Client: How does a binder grip a site that mixes oily side chains with charges? My target is a nucleotidyltransferase domain-containing protein from Cereibacter sphaeroides, and my binder is a nanobody.

Target: QPGEDVTRMERILGERIARRKALLDRAADRVRQVARTKGVEVRFFGSYADGFLDAESDLDVLVMGNLDSQVREDIFSALERATADLDVVLDLIEAQRAPHLVEGSIP

Starting nanobody: EVQLVESGGGLVQAGGSLRLSCAASGRTLSILAMGWFRQAPGKERTFVARIDWIGGSTYYADSVKGRFTISRDNAKNTVYLQMNSLKPEDTAIYYCAANVIISDNSMERYWGQGTQVTVSS

The predicted pose of the binder on its target:
């Protein structure tokens, strides 16, 4: 029955997106904790920030500040370790290398 | 395949208003969300506003909060963007976006071709 199939698909896909959002929220919280410990600001962009999620959305992270390469590697490694047990891909970008992403990002 | 058709763009003086529309058509089982992005010359496409189809929750970029209002007409599969108190920095091509359920438990994001909004000082 077409109408019943659409309603079932809406429920299934909606539940998958809700689970993905919950996972991304947990990853974002861990990212924020690492940022606090390292003394840097992070922001989020992409589908997590705009809310146009799908079931496989990544977490796009903008690391603020003017980072030298050693500090950058320390921060990026800590972020990846903090979320390594979650099935989330982090896309880590330095804001100084992509300042156009700051507009529209969220804390 | 889903098609998004934007309309309502144009030239307006600063402080003025415009209303954009975007109608979704084609093979779609359901819409999950629709919204708007914009791209100014030489810049990346950025989020403007989104409305969730179920529940009707709305979300806005900080730069447009209080000035822009997103709304929908479920019967027409259409989303609207009411843009008030327009500023020159709102000048951009505005793109409609939709997350749509397609057959077989799949969802896809579709984009319109864009409509130009130009705000003169």
């Amino acid at each position: 029955q077409p109408g019943e199939d659409v309603t079932r698909m809406e429920r299934i896909l909606g539940e998958r997106i809700a689970r993905r959002k919950a996972l991304l929220d947990r990853a974002a919280d861990r990212v924020r904790q690492v940022a606090r410990t390292k003394g840097v600001e992070v922001r989020f962009f992409g589908s997590y920030a705009d809310g146009f999620l799908d079931a496989e959305s990544d977490l796009d992270v903008l690391v603020m500040g003017n980072l030298d390469s050693q500090v950058r590697e320390d921060i990026f490694s800590a972020l990846e370790r903090a979320t390594a047990d979650l099935d989330v891909v982090l896309d880590l970008i330095e804001a100084q290398r992509a300042p156009h992403l700051v507009e529209g990002s969220i804390p | 395949e889903v098609q998004l058709v934007e309309s309502g763009g144009g030239l307006v003086q600063a402080g003025g208003s415009l209303r954009l529309s975007c109608a979704a058509s084609g093979r779609t089982l359901s819409i999950l969300a629709m919204g708007w992005f914009r791209q100014a010359p030489g810049k990346e496409r950025t989020f403007v506003a989104r409305i969730d189809w179920i529940g009707g929750s709305t979300y806005y970029a900080d730069s447009v909060k209080g000035r822009f209002t997103i709304s929908r007409d479920n019967a027409k599969n259409t989303v609207y963007l009411q843009m008030n108190s327009l500023k020159p920095e709102d000048t951009a091509i505005y793109y409609c976006a939709a997350n749509v359920i397609i057959s077989d438990n799949s969802m896809e994001r579709y984009w319109g071709q864009g409509t130009q909004v130009t705000v003169s000082s």

Consultant: It has to cover the oily groups without stranding polar ones away from water. A target helix presents M9, L13 and I17 alongside acidic E10, and aromatic F52 lies in a loop near acidic D50 and D54. Numbering runs sequentially along each chain, with no antibody scheme. The structures and binding effects here are all computed predictions, not measurements.

Client: With the starting nanobody as the template, what does N99->L/N105->R in CDR3 do?

Consultant: It is predicted to destabilize the complex. Binder N99 lies against target F52 and hydrogen-bonds to the backbone of L53, while binder N105 grazes the helix. Leucine cannot make that bond, and arginine adds positive charge near target R16. Either might matter, but the design has no reliable placement to inspect.

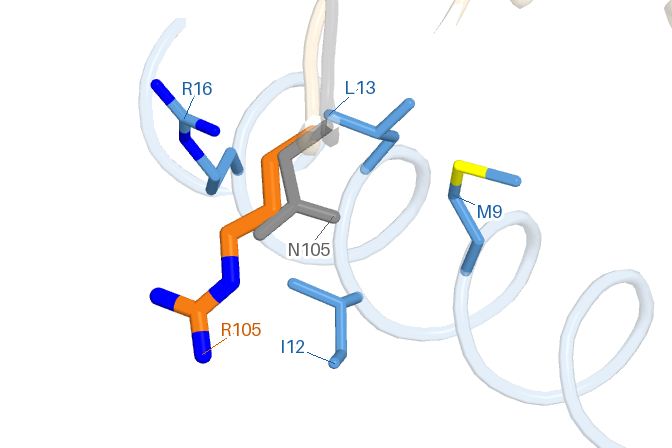
N105->R beside target M9, I12, L13 and R16, with the old side chain gray, the new one orange and target residues blue. Throughout, dashed lines are the polar contacts of just the one model drawn; a bond that most other predictions lack is treated as absent in the text.

Client: What about L29->S in CDR1?

Consultant: Predicted binding is greatly reduced, and the binding position becomes uncertain. Binder L29 only brushes target V6, which hardly explains so large a loss. The leucine may help support its own loop in a way that small, polar serine cannot.

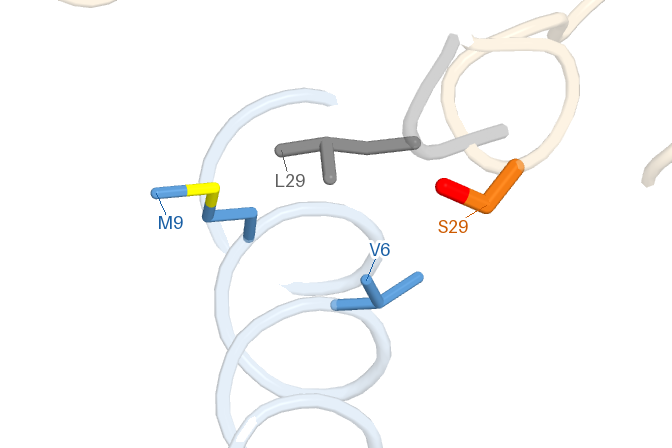
L29->S near target V6 and M9, overlaid on the template's pose.

Client: And that swap with one in CDR3, L29->S/N105->H?

Consultant: This design is inferior to the template by the score. Both original residues touch the target helix lightly, L29 at V6 and N105 from M9 to R16. The drop is smaller than with L29->S alone, but neither design docks convincingly, so I would not infer a useful histidine contact.

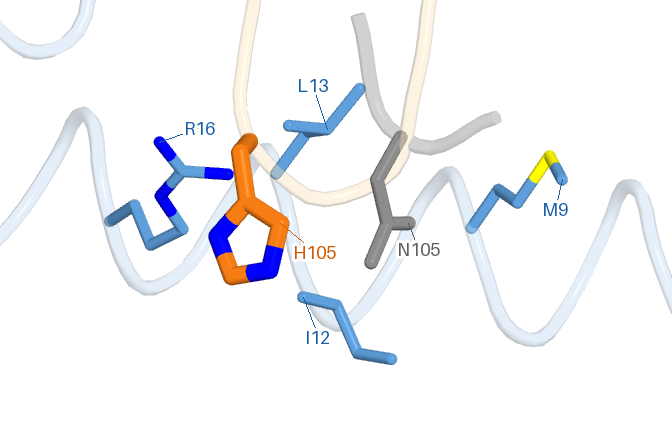
N105->H near target M9, I12, L13 and R16, overlaid on the template's pose.

Client: How does R109->H, late in CDR3, fare?

Consultant: It is predicted to destabilize the complex severely. Binder R109 forms a salt bridge with target D50, hydrogen-bonds to the F52 backbone and rests against that residue. Histidine is shorter and mostly neutral, so it probably cannot cover the same ground, though no dependable pose shows this.

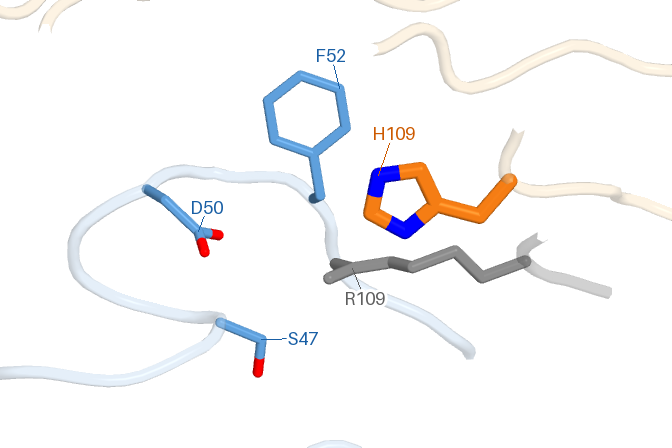
R109->H beside target S47, D50 and F52.

Client: Back in CDR1, what happens with S30->V?

Consultant: Predicted binding is reduced, leaving the docking unsettled. Binder S30 touches target E10 and hydrogen-bonds to it. Valine removes the hydroxyl and puts a branched, oily group beside a carboxylate. The contacts cannot separate the cost of the missing bond from that of the added bulk.

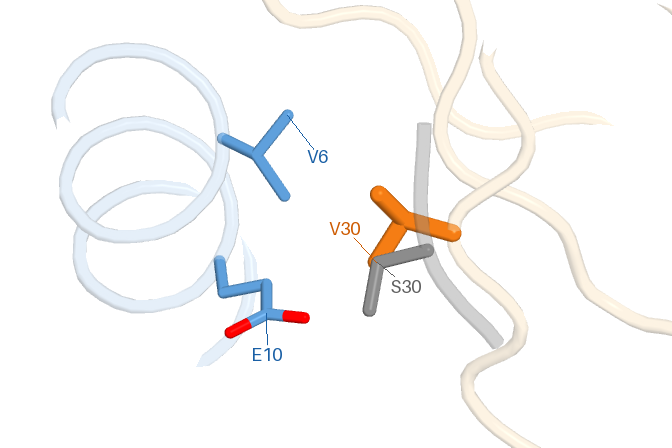
S30->V beside target V6 and E10.

Client: What of M34->L/R50->Q, in CDR1 and CDR2?

Consultant: By the score it is far inferior, with no trustworthy arrangement of the chains. Binder R50 hydrogen-bonds to the backbone of target D50 and leans on G51 and F52, whereas binder M34 just skims F52. Glutamine can still donate hydrogen bonds, but with a different reach. The pair alone cannot assign blame.

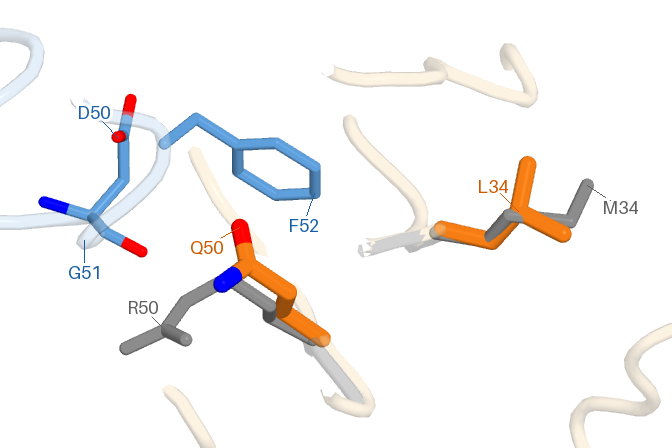
M34->L/R50->Q near target D50, G51 and F52, overlaid on the template's pose.

Client: Then what does M34->L do by itself?

Consultant: Predicted binding is again sharply reduced, so this swap needs no help from glutamine to unsettle the pose. Its faint contact with target F52 explains little. Position 34 usually points into a nanobody's core, where branched leucine may fit differently from flexible methionine.

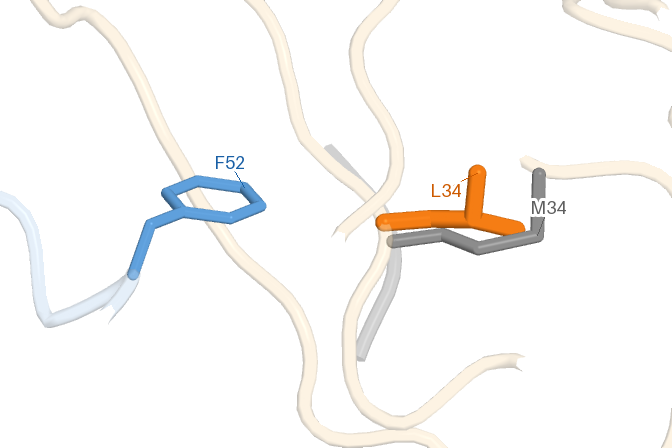
M34->L near target F52.

Client: And G35->A/S106->A, in CDR1 and CDR3?

Consultant: The pair is predicted to destabilize the complex strongly, and no clear pose emerges. Binder G35 is at the edge of target F52, and binder S106 at the edge of L13. A new methyl at 35 might crowd the ring, or the lost hydroxyl at 106 might loosen CDR3. Neither swap is isolated.

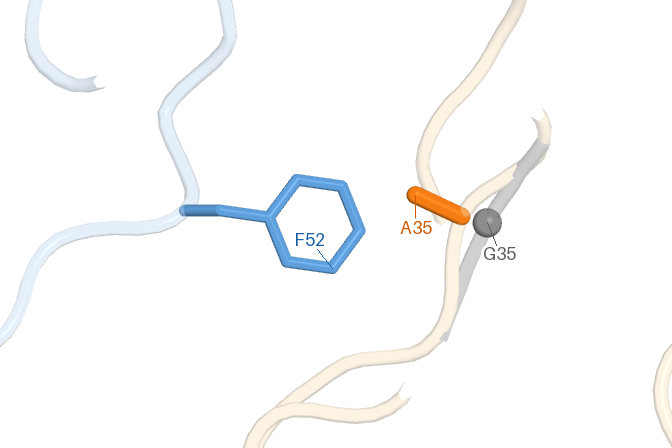
G35->A near target F52, overlaid on the template's pose.

Client: How about R50->H/D104->P, in CDR2 and CDR3?

Consultant: That design is much inferior by the score and cannot be placed with confidence. Histidine's rigid ring may be unable to reproduce the bond from binder R50 to the target D50 backbone. Binder D104 only grazes target M9, but proline restricts the backbone and could reshape CDR3.

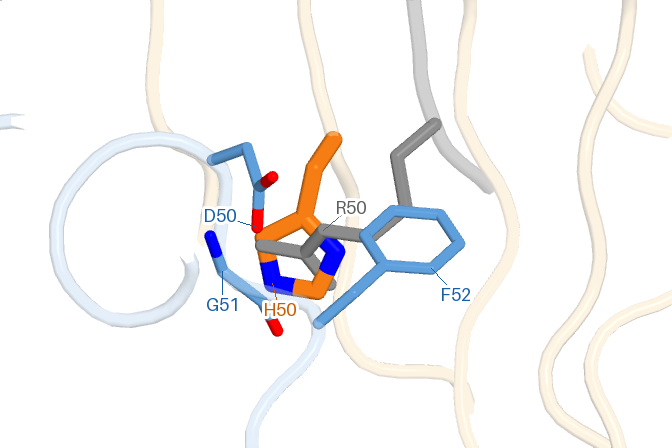
R50->H beside target D50, G51 and F52.

Client: What comes of N99->V/I101->P, both in CDR3?

Consultant: Predicted binding is heavily reduced, with the docking in doubt. Binder I101 nestles against target M9, E10 and L13, and N99 meets F52 and the L53 backbone. Valine lacks the asparagine amide, and proline removes a backbone NH, so both the helix and loop contacts may be disturbed.

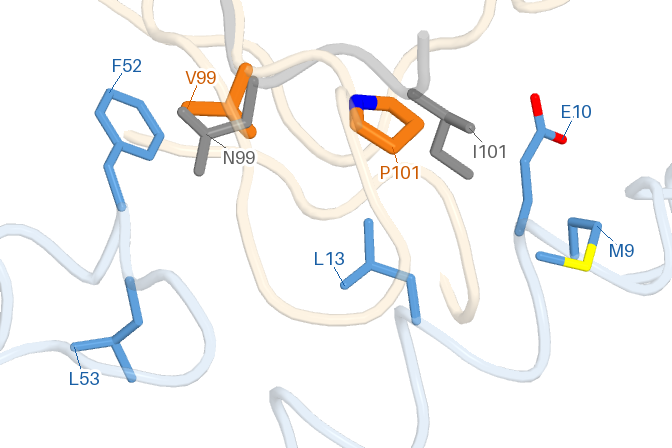
N99->V/I101->P beside target M9, E10, L13, F52 and L53.

Client: What about R50->S in CDR2?

Consultant: Predicted binding is improved, and this design becomes the template. Serine keeps the hydrogen bond to the target D50 backbone and the contact with F52, but leaves G51. Binder Y59 now meets target D50 and G51, and framework R38 gains a salt bridge with target E103.

There are losses too: binder F37 leaves target D50, N99 drops its bond to L53, and R109 gives up its salt bridge with D50. I infer that the smaller side chain lets the surfaces settle into a better overall fit while preserving the backbone bond.

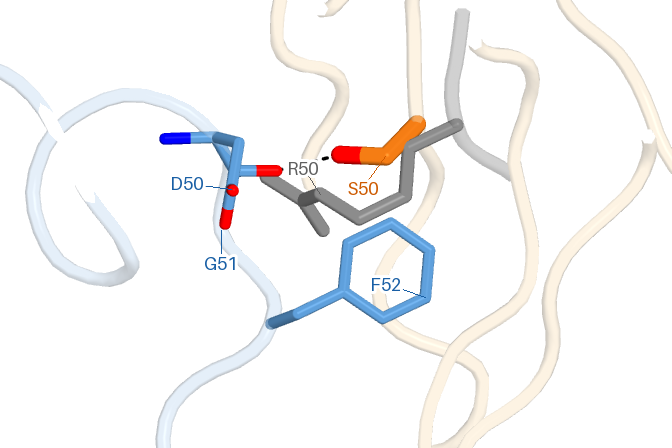
R50->S beside target D50, G51 and F52.

Client: On that template, what does N99->S/R109->L in CDR3 give?

Consultant: It is predicted to destabilize the complex greatly, without a credible pose. Binder N99 and R109 both now rest against target F52. Each replacement is shorter and may leave the ring less covered. The D50 salt bridge is already absent from the template, so losing it cannot be the cause.

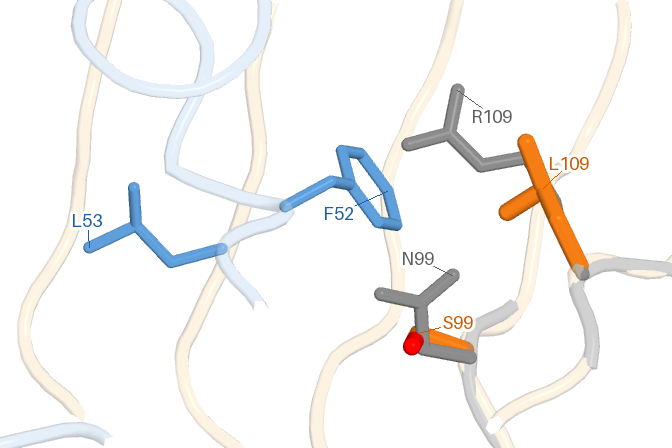
N99->S/R109->L near target F52 and L53, overlaid on the template's pose.

Client: And S50->K in CDR2?

Consultant: Lysine is far inferior by the score, and the placement turns unreliable. A positive charge near target D50 sounds attractive, but binder S50 bonds to that residue's backbone and sits against F52. A long side chain probably undoes the fit that serine allows. Arginine does dock here in the starting design, so length may not be the whole explanation.

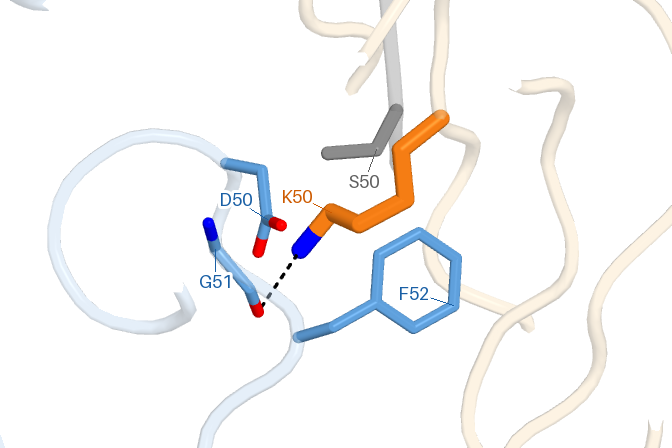
S50->K beside target D50, G51 and F52.

Client: What happens with A33->I/R109->I, in CDR1 and CDR3?

Consultant: Predicted binding is drastically reduced, and the chains find no convincing fit. Both original residues contact target F52. Isoleucine could crowd the ring at binder position 33 and fall short of it at 109. Oily side chains need the appropriate shape, though either swap could be responsible here.

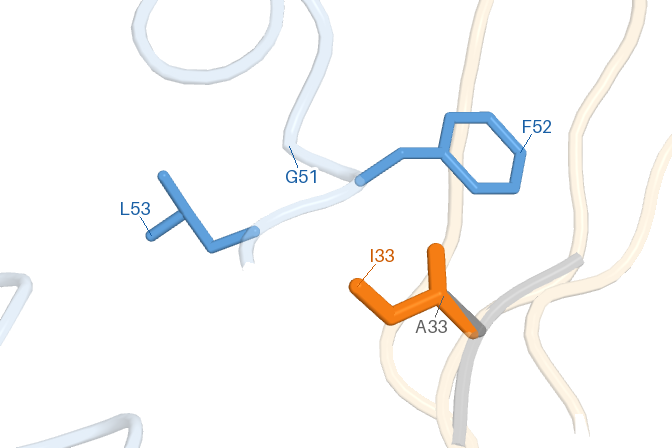
A33->I near target G51, F52 and L53, overlaid on the template's pose.

Client: How does S30->G/I101->V, in CDR1 and CDR3, compare?

Consultant: It is predicted to stabilize the complex and takes over as the template, keeping S50. Glycine gives up the hydrogen bond to target E10 and only skims V6 and E10. Valine, one carbon smaller than isoleucine, still covers target M9, E10 and L13. Binder M107 gains contact with target L13, and F37 returns to D50.

Less bulk may let the helix sit more snugly, though the credit belongs to the pair. The E10 bond appears dispensable, which suggests bulk contributed to the earlier trouble with S30->V.

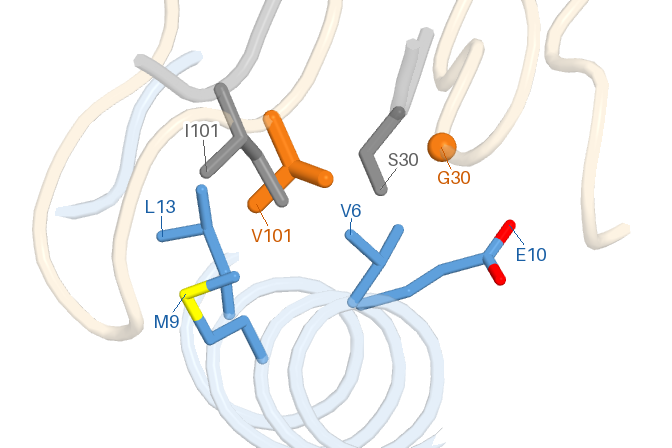
S30->G/I101->V beside target V6, M9, E10 and L13.

Client: What about the neighboring CDR3 swap I102->T?

Consultant: It is inferior to the new template by the score. Binder I102 only brushes target M9, and threonine makes no lasting target contact. Nearby, binder D104 loses its contacts with target M9 and I12 and its backbone hydrogen bond to R16. Isoleucine may therefore help hold this stretch of CDR3 against the helix.

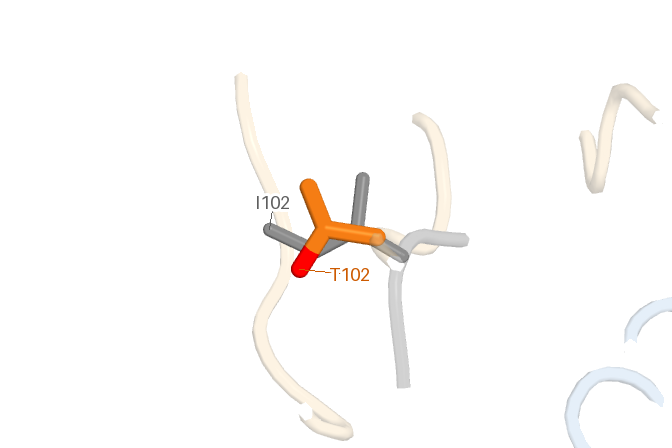
I102->T, with no target residue close enough to be drawn.

Client: And S50->V/M107->V, in CDR2 and CDR3?

Consultant: Together they are predicted to destabilize the complex markedly, leaving no firm pose. Valine at binder position 50 has no hydroxyl for the target D50 backbone. Binder M107 spans target L13, I17 and D54, a reach that valine probably cannot match. Their separate costs are unknown.

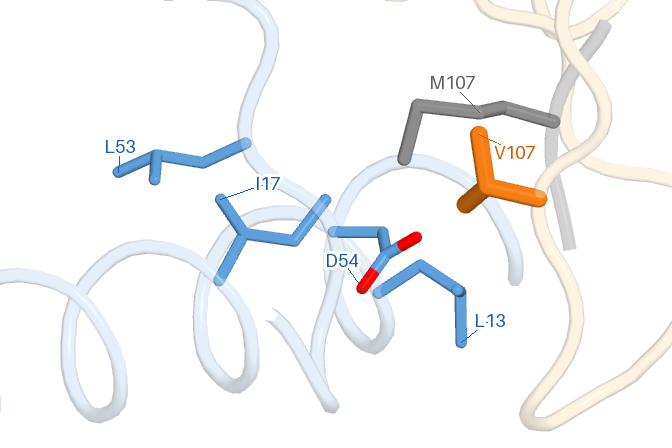
M107->V beside target L13, I17, L53 and D54.

Client: What does S103->Y in CDR3 do?

Consultant: Predicted binding is greatly reduced. Binder S103 lies at the fringe of target M9 and L13, an oily patch that might seem to invite a ring. Tyrosine may instead crowd the helix or distort CDR3, but the pose is too uncertain to say which.

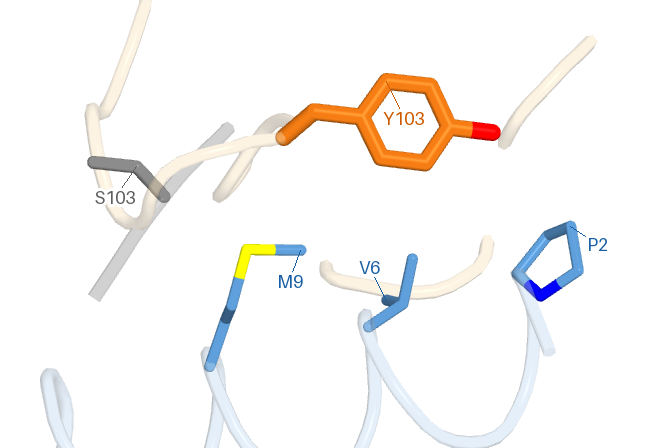
S103->Y near target P2, V6 and M9, overlaid on the template's pose.

Client: Which design comes out best overall?

Consultant: The one carrying S30->G/R50->S/I101->V. It is far superior to the start by the score, although its predicted interface is only moderately confident.

Final nanobody: EVQLVESGGGLVQAGGSLRLSCAASGRTLGILAMGWFRQAPGKERTFVASIDWIGGSTYYADSVKGRFTISRDNAKNTVYLQMNSLKPEDTAIYYCAANVVISDNSMERYWGQGTQVTVSS

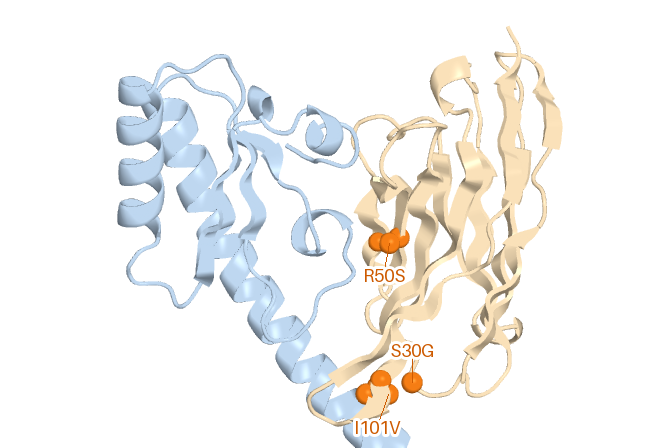
The final complex, with the target pale blue, the binder pale orange and the side chains changed by S30->G/R50->S/I101->V as orange spheres.

Client: So what does this target want from a binder?

Consultant: The predictions favor a close fit around target F52, supplied by binder A33, F37, S50, A97, N99 and R109. Position 50 does best with a small hydrogen-bonding side chain for the target D50 backbone, with aromatic F37, F47 and Y59 also meeting D50.

Along the target helix, they favor compact, oily V101 against M9 and L13, paired with G30, and long, flexible M107 reaching L13 and I17. Binder D104 and N105 add hydrogen bonds to target R16. In the framework, binder R38 and D62 pair with the opposite charges of target E103 and R43.

They disfavor extra bulk at binder positions 30, 50 and 103, and shortening R109. Designs with proline in CDR3 also fare poorly, though always with a second swap. Finally, they favor keeping binder L29, M34 and I102, whose light contacts seem to understate their role in holding the binding surface in shape.